The target is a PadR-like transcriptional regulator from Bacillales, possibly a single domain of the full protein. Its binding site spans a helical surface and the neighboring loops and strands.

Target sequence: MKQIEQLTDSVFYIMAALSNPRHGYAVMALIEETTKGTVNIGPASMYTIIKKLLQQELIYLYDDSDSRRKTYLLTQKGREVLREDIERRKVMIQLAENGLKEEQE

Starting nanobody: QVKLEESGGGLVQAGGSLRLSCAASGSTFDIDYMGWFRQAPGKEREFVADISIENGKTYYADSVKGRFTIYRDNYKNTVYLQMNSLKPEDTAVYYCNAIDEPDLEFYWGQGTQVTVSS

All structures and outcomes here were computed, not measured. Numbering runs sequentially along each chain rather than by an antibody scheme. Each variant was built on the baseline, the best design up to that point, and compared with it.

The first substitution was I99Y in CDR3, where isoleucine lay against the target's Pro43 and Ala44. Predicted affinity increased, and the variant became the baseline. Tyr99 packed on the target's Tyr47, probably benefiting from contact between the rings. The nanobody's Asp32 also gained a hydrogen bond to Tyr47, while its Leu104 lost contact with that residue.

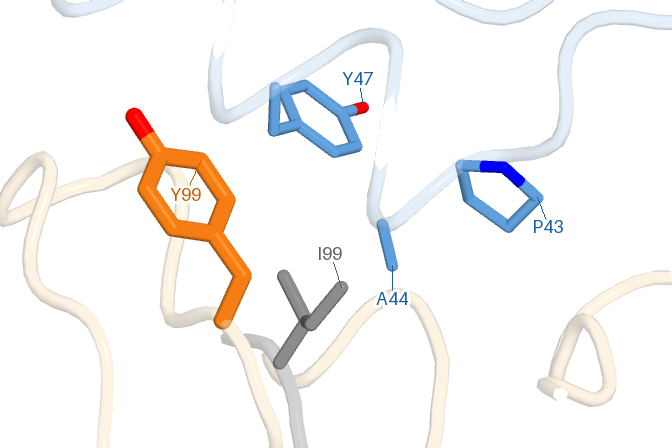
I99Y near the target's Pro43, Ala44 and Tyr47, with the old side chain gray, the new one orange and target residues blue. Here and below, any dashes link polar atoms that lie close in one sampled model; the description keeps to bonds found in a majority of the models.

Y33F/Y99L/F106L changed three aromatics touching the target's Tyr47, with Tyr33 also covering Pro43 and Ala44, and Phe106 reaching Thr48 and Lys51. Predicted affinity fell sharply. No reliable pose emerged, perhaps because two rings around Tyr47 were removed together.

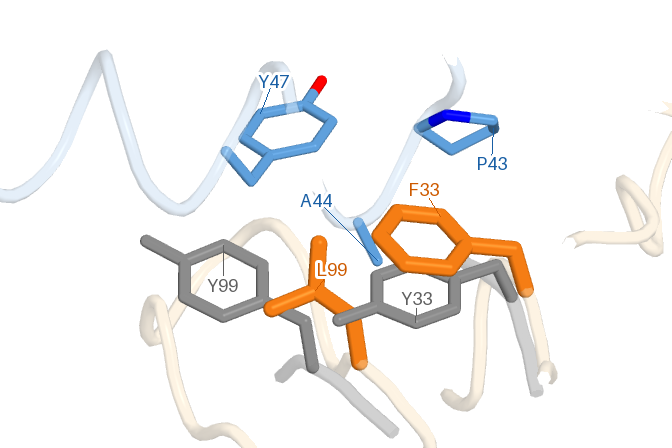
Y33F and Y99L beside the target's Pro43, Ala44 and Tyr47.

In D30N/Y99M/P102Q, the original residues grazed the target's Arg68, packed on Tyr47 and rested on Ser67, respectively. The predicted effect was strongly negative. The nanobody could not be placed with confidence, and flexible methionine may have been a poor stand-in for the ring.

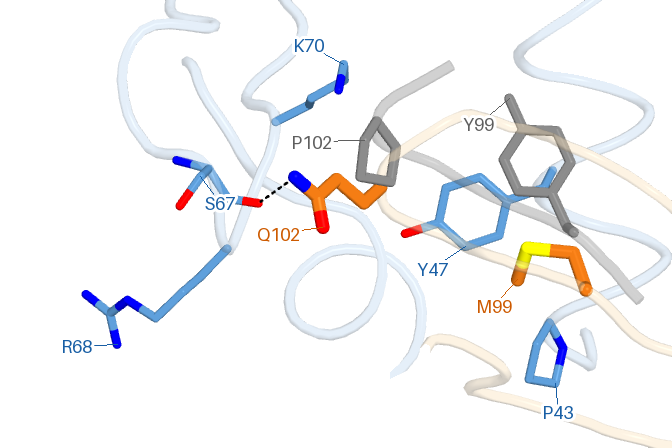
P102Q and Y99M with the target's Tyr47, Ser67 and Arg68.

Y33F/Y59P/P102I altered Tyr33 and Pro102 along with CDR2's Tyr59, which lay across the target from Asn40 to Pro43. This was predicted to impair binding severely. The pose was uncertain; proline could have both removed a broad contact and distorted the nanobody's backbone.

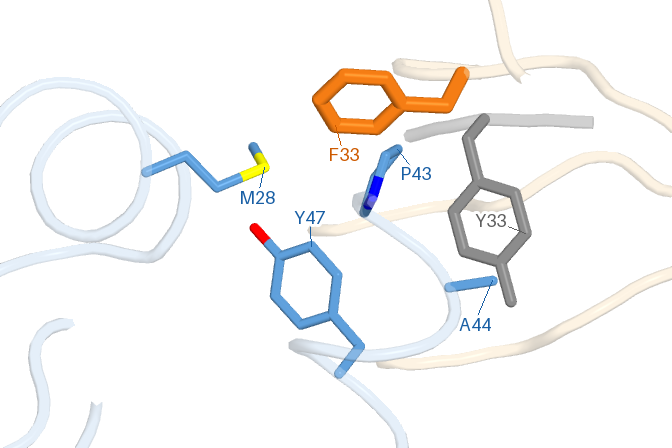
Y33F near the target's Pro43, Ala44 and Tyr47.

Y33R/Y59Q/P102L revisited those positions, including both tyrosines on the target's Pro43. Predicted affinity dropped steeply, with no dependable pose. Flexible polar side chains plausibly covered that proline less well than rings.

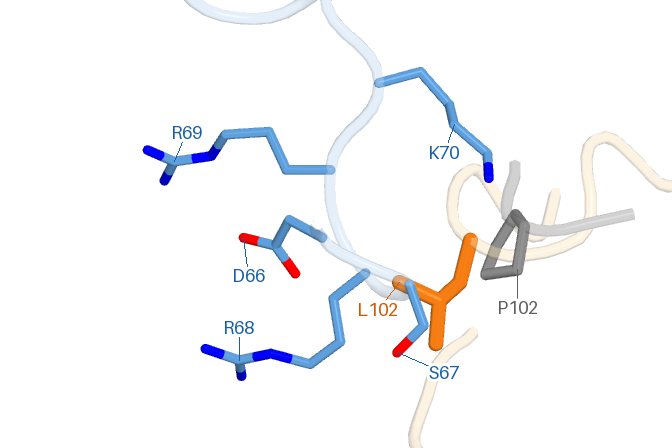
P102L overlaid on the baseline pose, by the target's loop from Asp66 to Lys70.

D32Y/N97H/L104V replaced an aspartate hydrogen-bonded to the target's Tyr47, an asparagine brushing Ala44 and a leucine whose backbone bonded to Lys51. It was computed to be highly unfavorable. Crowding by the two new rings was possible, but no pose was trustworthy enough to tell.

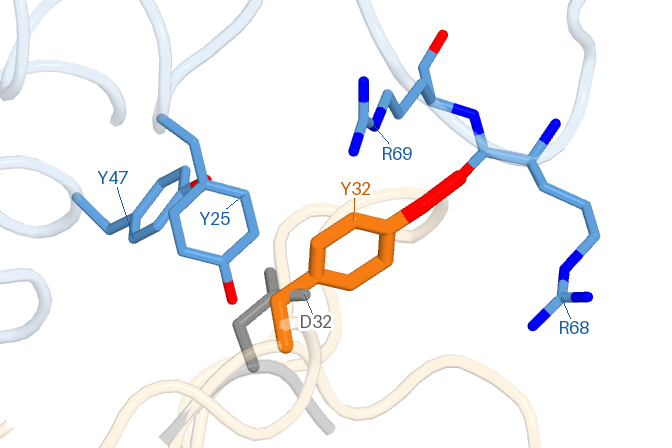
D32Y among the target's Tyr25, Tyr47 and Arg68.

Y59F/Y99H/P102D changed residues resting on the target's Asn40-to-Pro43 stretch, Tyr47 and Ser67, respectively. Predicted affinity decreased greatly. The placement was again doubtful, so retaining rings at 59 and 99 was evidently not enough in this combination.

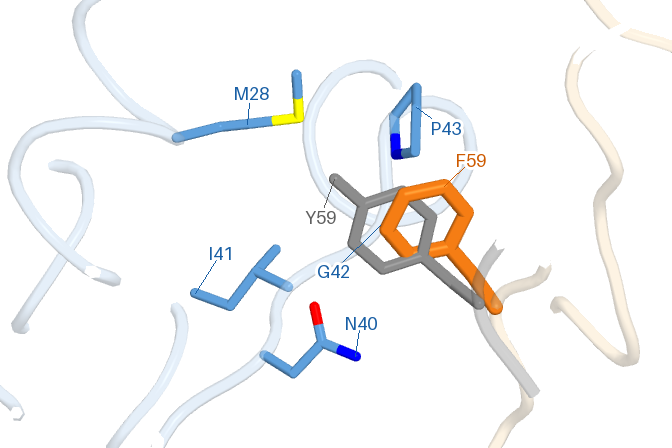
Y59F beside the target's Met28 and Asn40 through Pro43.

F29S came alone, at a CDR1 phenylalanine with no persistent target contact. Predicted affinity was essentially unchanged, and the baseline stayed. Serine only skimmed the target's Arg68, suggesting a peripheral position.

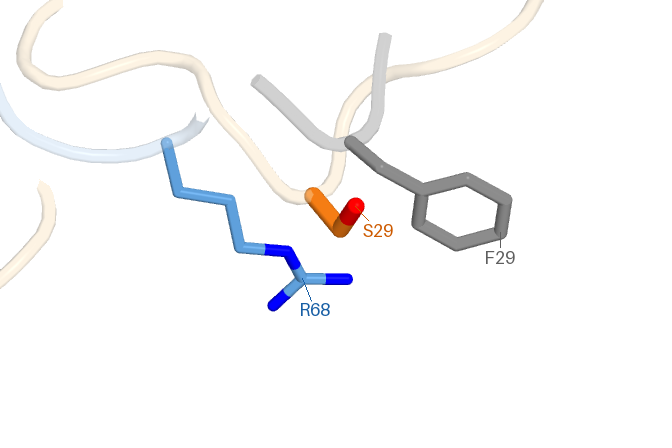
F29S near the target's Arg68.

T28I/S52I/P102G combined two positions lacking stable contacts with the proline on the target's Ser67. The predicted effect was positive, and all three substitutions were carried forward. Ile52 packed on the target's Tyr25 and Pro43, Gly102 lightly touched Arg68 and Lys70, and Ile28 made no lasting contact. The nanobody's Asp32 lost its hydrogen bond to Tyr47. Added hydrophobic packing or a more pliable CDR3 may have helped, though neither was tested alone.

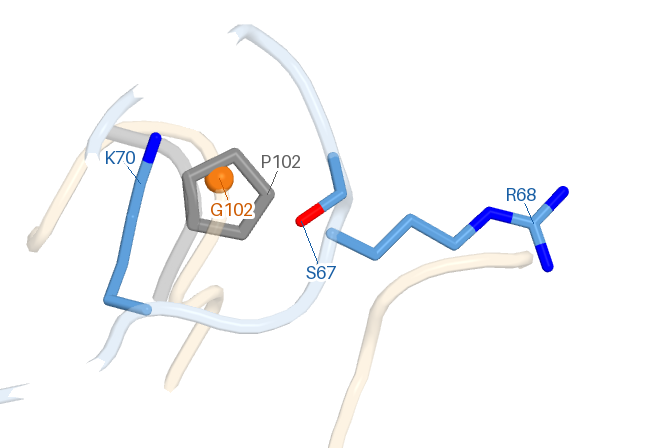
P102G beside the target's Ser67, Arg68 and Lys70.

N55D altered a CDR2 asparagine that made no regular contact with the target. The predicted effect was neutral, so it was not kept. Aspartate formed a hydrogen bond to the target's Tyr25, perhaps offset by the cost of shedding water.

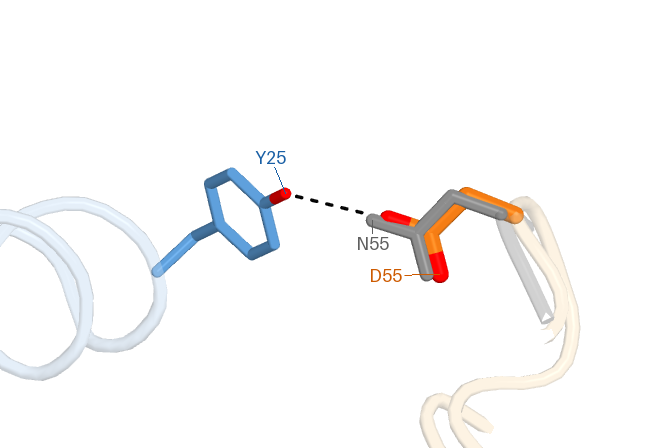
N55D and the target's Tyr25.

F29S returned on the updated baseline, where Phe29 grazed the target's Arg68. Predicted affinity held roughly steady, and phenylalanine stayed. Serine made the same glancing contact, so the ring apparently contributed little. The nanobody's Asp50 lost its packing on the target's Ala44 without evident cost.

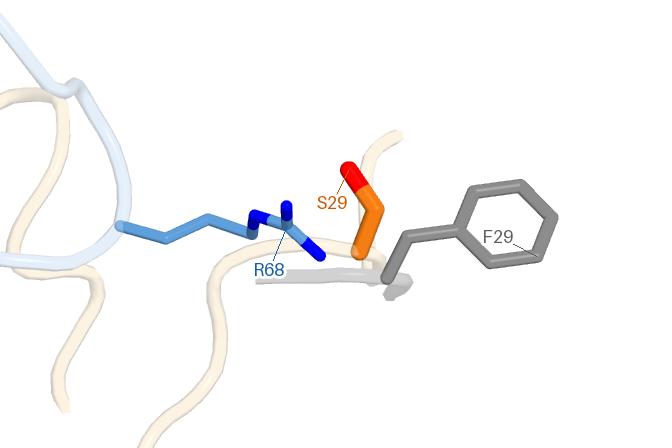
F29S alongside the target's Arg68.

D30K/Y33D/Y99F changed Asp30, now salt-bridged to the target's Arg68, and two tyrosines on its Tyr47. Predicted affinity fell a long way, and no convincing pose was found. Placing aspartate against the target's nonpolar Pro43 and Ala44 was one plausible cause.

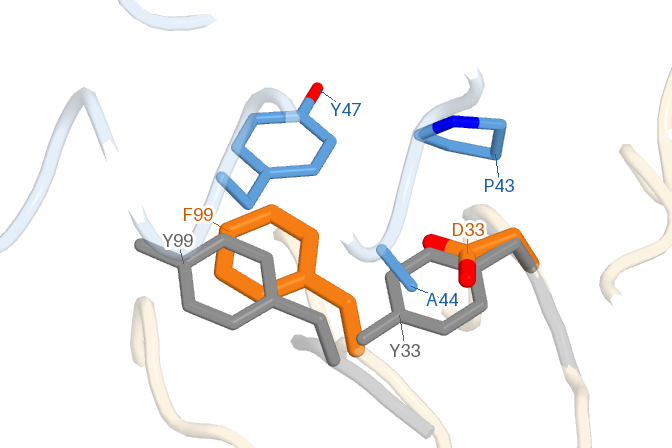
Y33D and Y99F overlaid on the baseline pose, with the target's Pro43, Ala44 and Tyr47.

D50E/Y59R/E101R involved Asp50, hydrogen-bonded to the backbone of the target's Ala44; Tyr59, lying along Asn40 to Pro43; and Glu101, touching Tyr47 and Lys70 and bonded to Tyr72. The combination was computed to be very unfavorable, leaving the pose unresolved. Arginine may have been repelled by the target's Lys70, and glutamate may have been too long at 50.

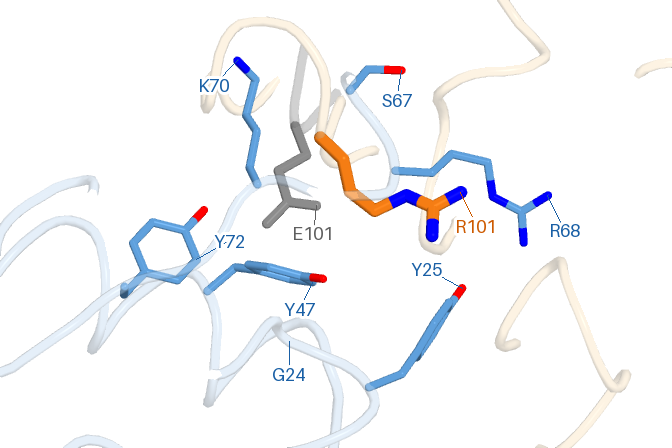
E101R among the target's Tyr47, Arg68, Lys70 and Tyr72.

D30R/I53L/D103E reversed the charge paired with the target's Arg68 and altered two residues without steady contacts. It was predicted to improve binding and became the baseline. Arg30 merely brushed the target's Ser67, while Leu53 and Glu103 stayed clear. Elsewhere, the nanobody's Asp32, Tyr59 and Glu101 gained packing on Tyr25, Met28 and Arg69, respectively. The substituted residues' own contacts did not explain the gain, which may have reflected a small shift in fit.

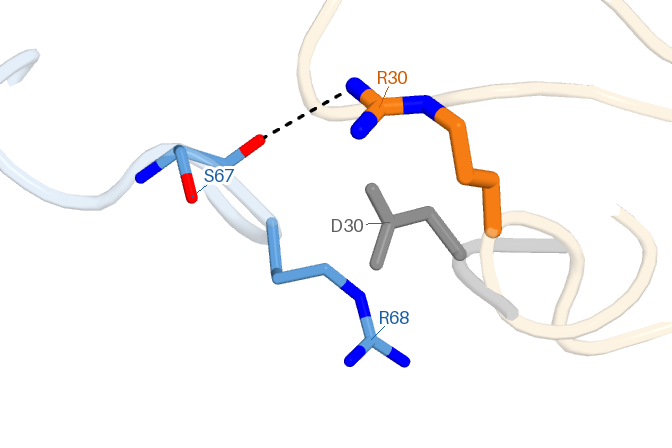
D30R near the target's Ser67 and Arg68.

Y33F/K57R/Y59A changed Tyr33 on the target's Pro43, Ala44 and Tyr47, Lys57 in a salt bridge with its Glu32, and Tyr59, which now also reached Met28 and hydrogen-bonded to Glu32. Predicted affinity decreased sharply. Phe33 and Arg57 preserved their predecessors' contacts, but Ala59 hardly reached the target's Gly42, and the recently gained packing on Tyr25 and Arg69 disappeared. Losing the broad surface of Tyr59 was the likeliest cause.

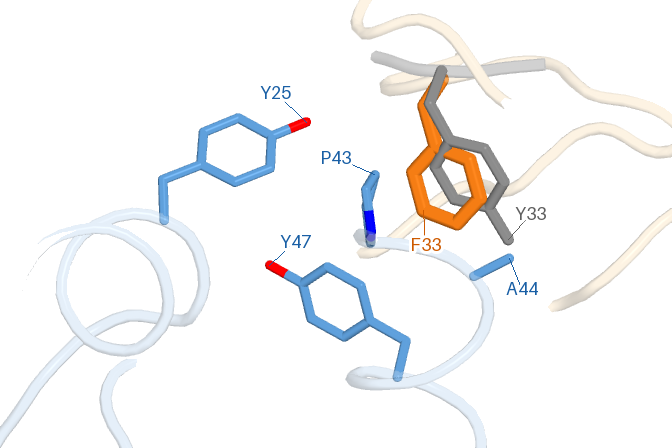
Y33F with the target's Tyr25, Pro43, Ala44 and Tyr47.

K57R/E101D/L104Y replaced the lysine paired with the target's Glu32, the glutamate hydrogen-bonded to Tyr47 and Tyr72, and the leucine whose backbone held Lys51. The predicted effect was markedly negative. Arg57 and Tyr104 kept those interactions and added contacts with the target's Asn40 and Leu61, respectively. However, Asp101 lost the bond to Tyr47 and the packing on Arg69, and the nanobody's Tyr59 left Met28. Aspartate may simply have been too short.

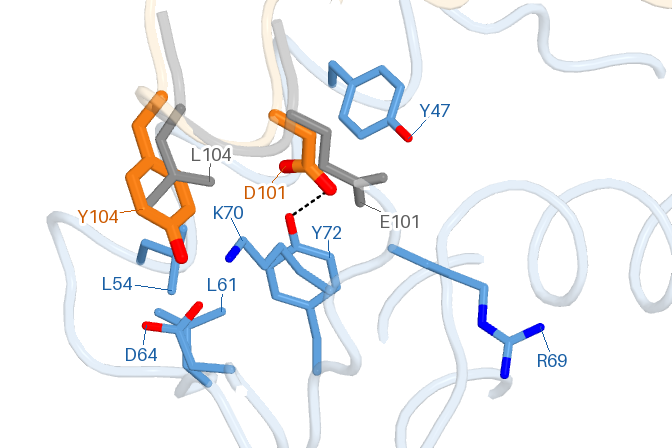
E101D and L104Y near the target's Tyr47, Leu61, Lys70 and Tyr72.

F29S/Y99I/G102P changed Phe29, grazing the target's Arg68; Tyr99, packed on Tyr47 and Lys51; and Gly102, whose backbone bonded to Lys70. It was predicted to impair binding substantially. Ser29 had no stable contact, Ile99 touched only Ala44, and Pro102 rested on Ser67 and Arg68 without the hydrogen bond. The nanobody's Tyr33 and Asp50 also lost packing on Ala44. Since F29S had been neutral twice, the two CDR3 reversions were probably responsible.

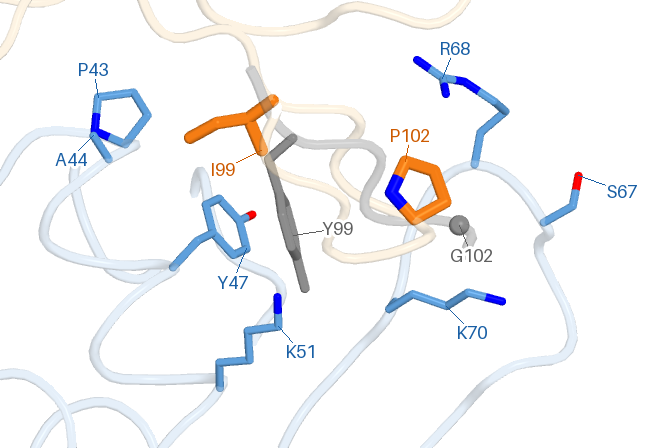
G102P and Y99I with the target's Ala44, Tyr47, Lys51 and Ser67 to Lys70 region.

The best design overall carried T28I/D30R/S52I/I53L/I99Y/P102G/D103E. Its predicted affinity was far higher than that of the starting nanobody, and its interface was modelled with confidence.

Final sequence: QVKLEESGGGLVQAGGSLRLSCAASGSIFRIDYMGWFRQAPGKEREFVADIILENGKTYYADSVKGRFTIYRDNYKNTVYLQMNSLKPEDTAVYYCNAYDEGELEFYWGQGTQVTVSS

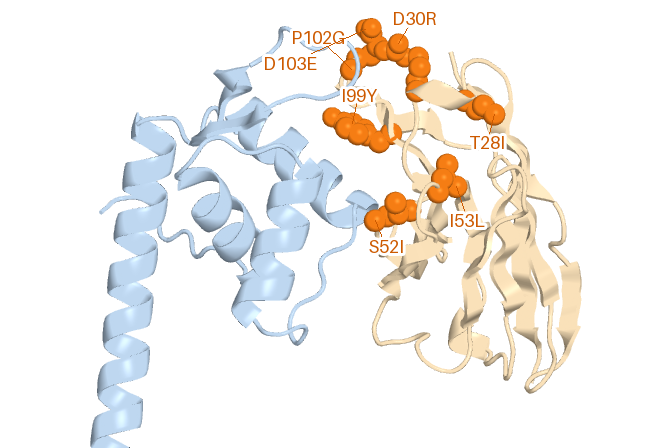
The final complex, with the target pale blue, the nanobody pale orange and the substituted side chains as orange spheres.

The predictions favored aromatic cover around the target's Tyr47, supplied by the nanobody's Tyr33, Tyr99 and Phe106. Tyrosine at 99 had the clearest support, as the only gain isolated by a single substitution. The target's Pro43 and Ala44 were enclosed by the nanobody's Tyr33, Phe37, Phe47 and Ile52, with short Asp50 bonding to the Ala44 backbone. Beside them, the models favored tyrosine at 59, broad enough to span the target's Met28 and Asn40 to Pro43 and able to join the nanobody's positive Lys57 in engaging Glu32.

In CDR3, the preferred arrangement had a glutamate at 101, long enough to reach the target's Tyr47 and Tyr72, and backbone hydrogen bonds from Gly102 and Leu104 to the target's Lys70 and Lys51. A salt bridge to the target's Arg68 appeared dispensable, and the substitutions tried at nanobody positions 29 and 55 made little difference. The predictions argued against replacing the nanobody's tyrosines at 33, 59 and 99, shortening its Glu101 or reversing that charge, and restoring proline at 102, although these warnings came mostly from substitutions made together.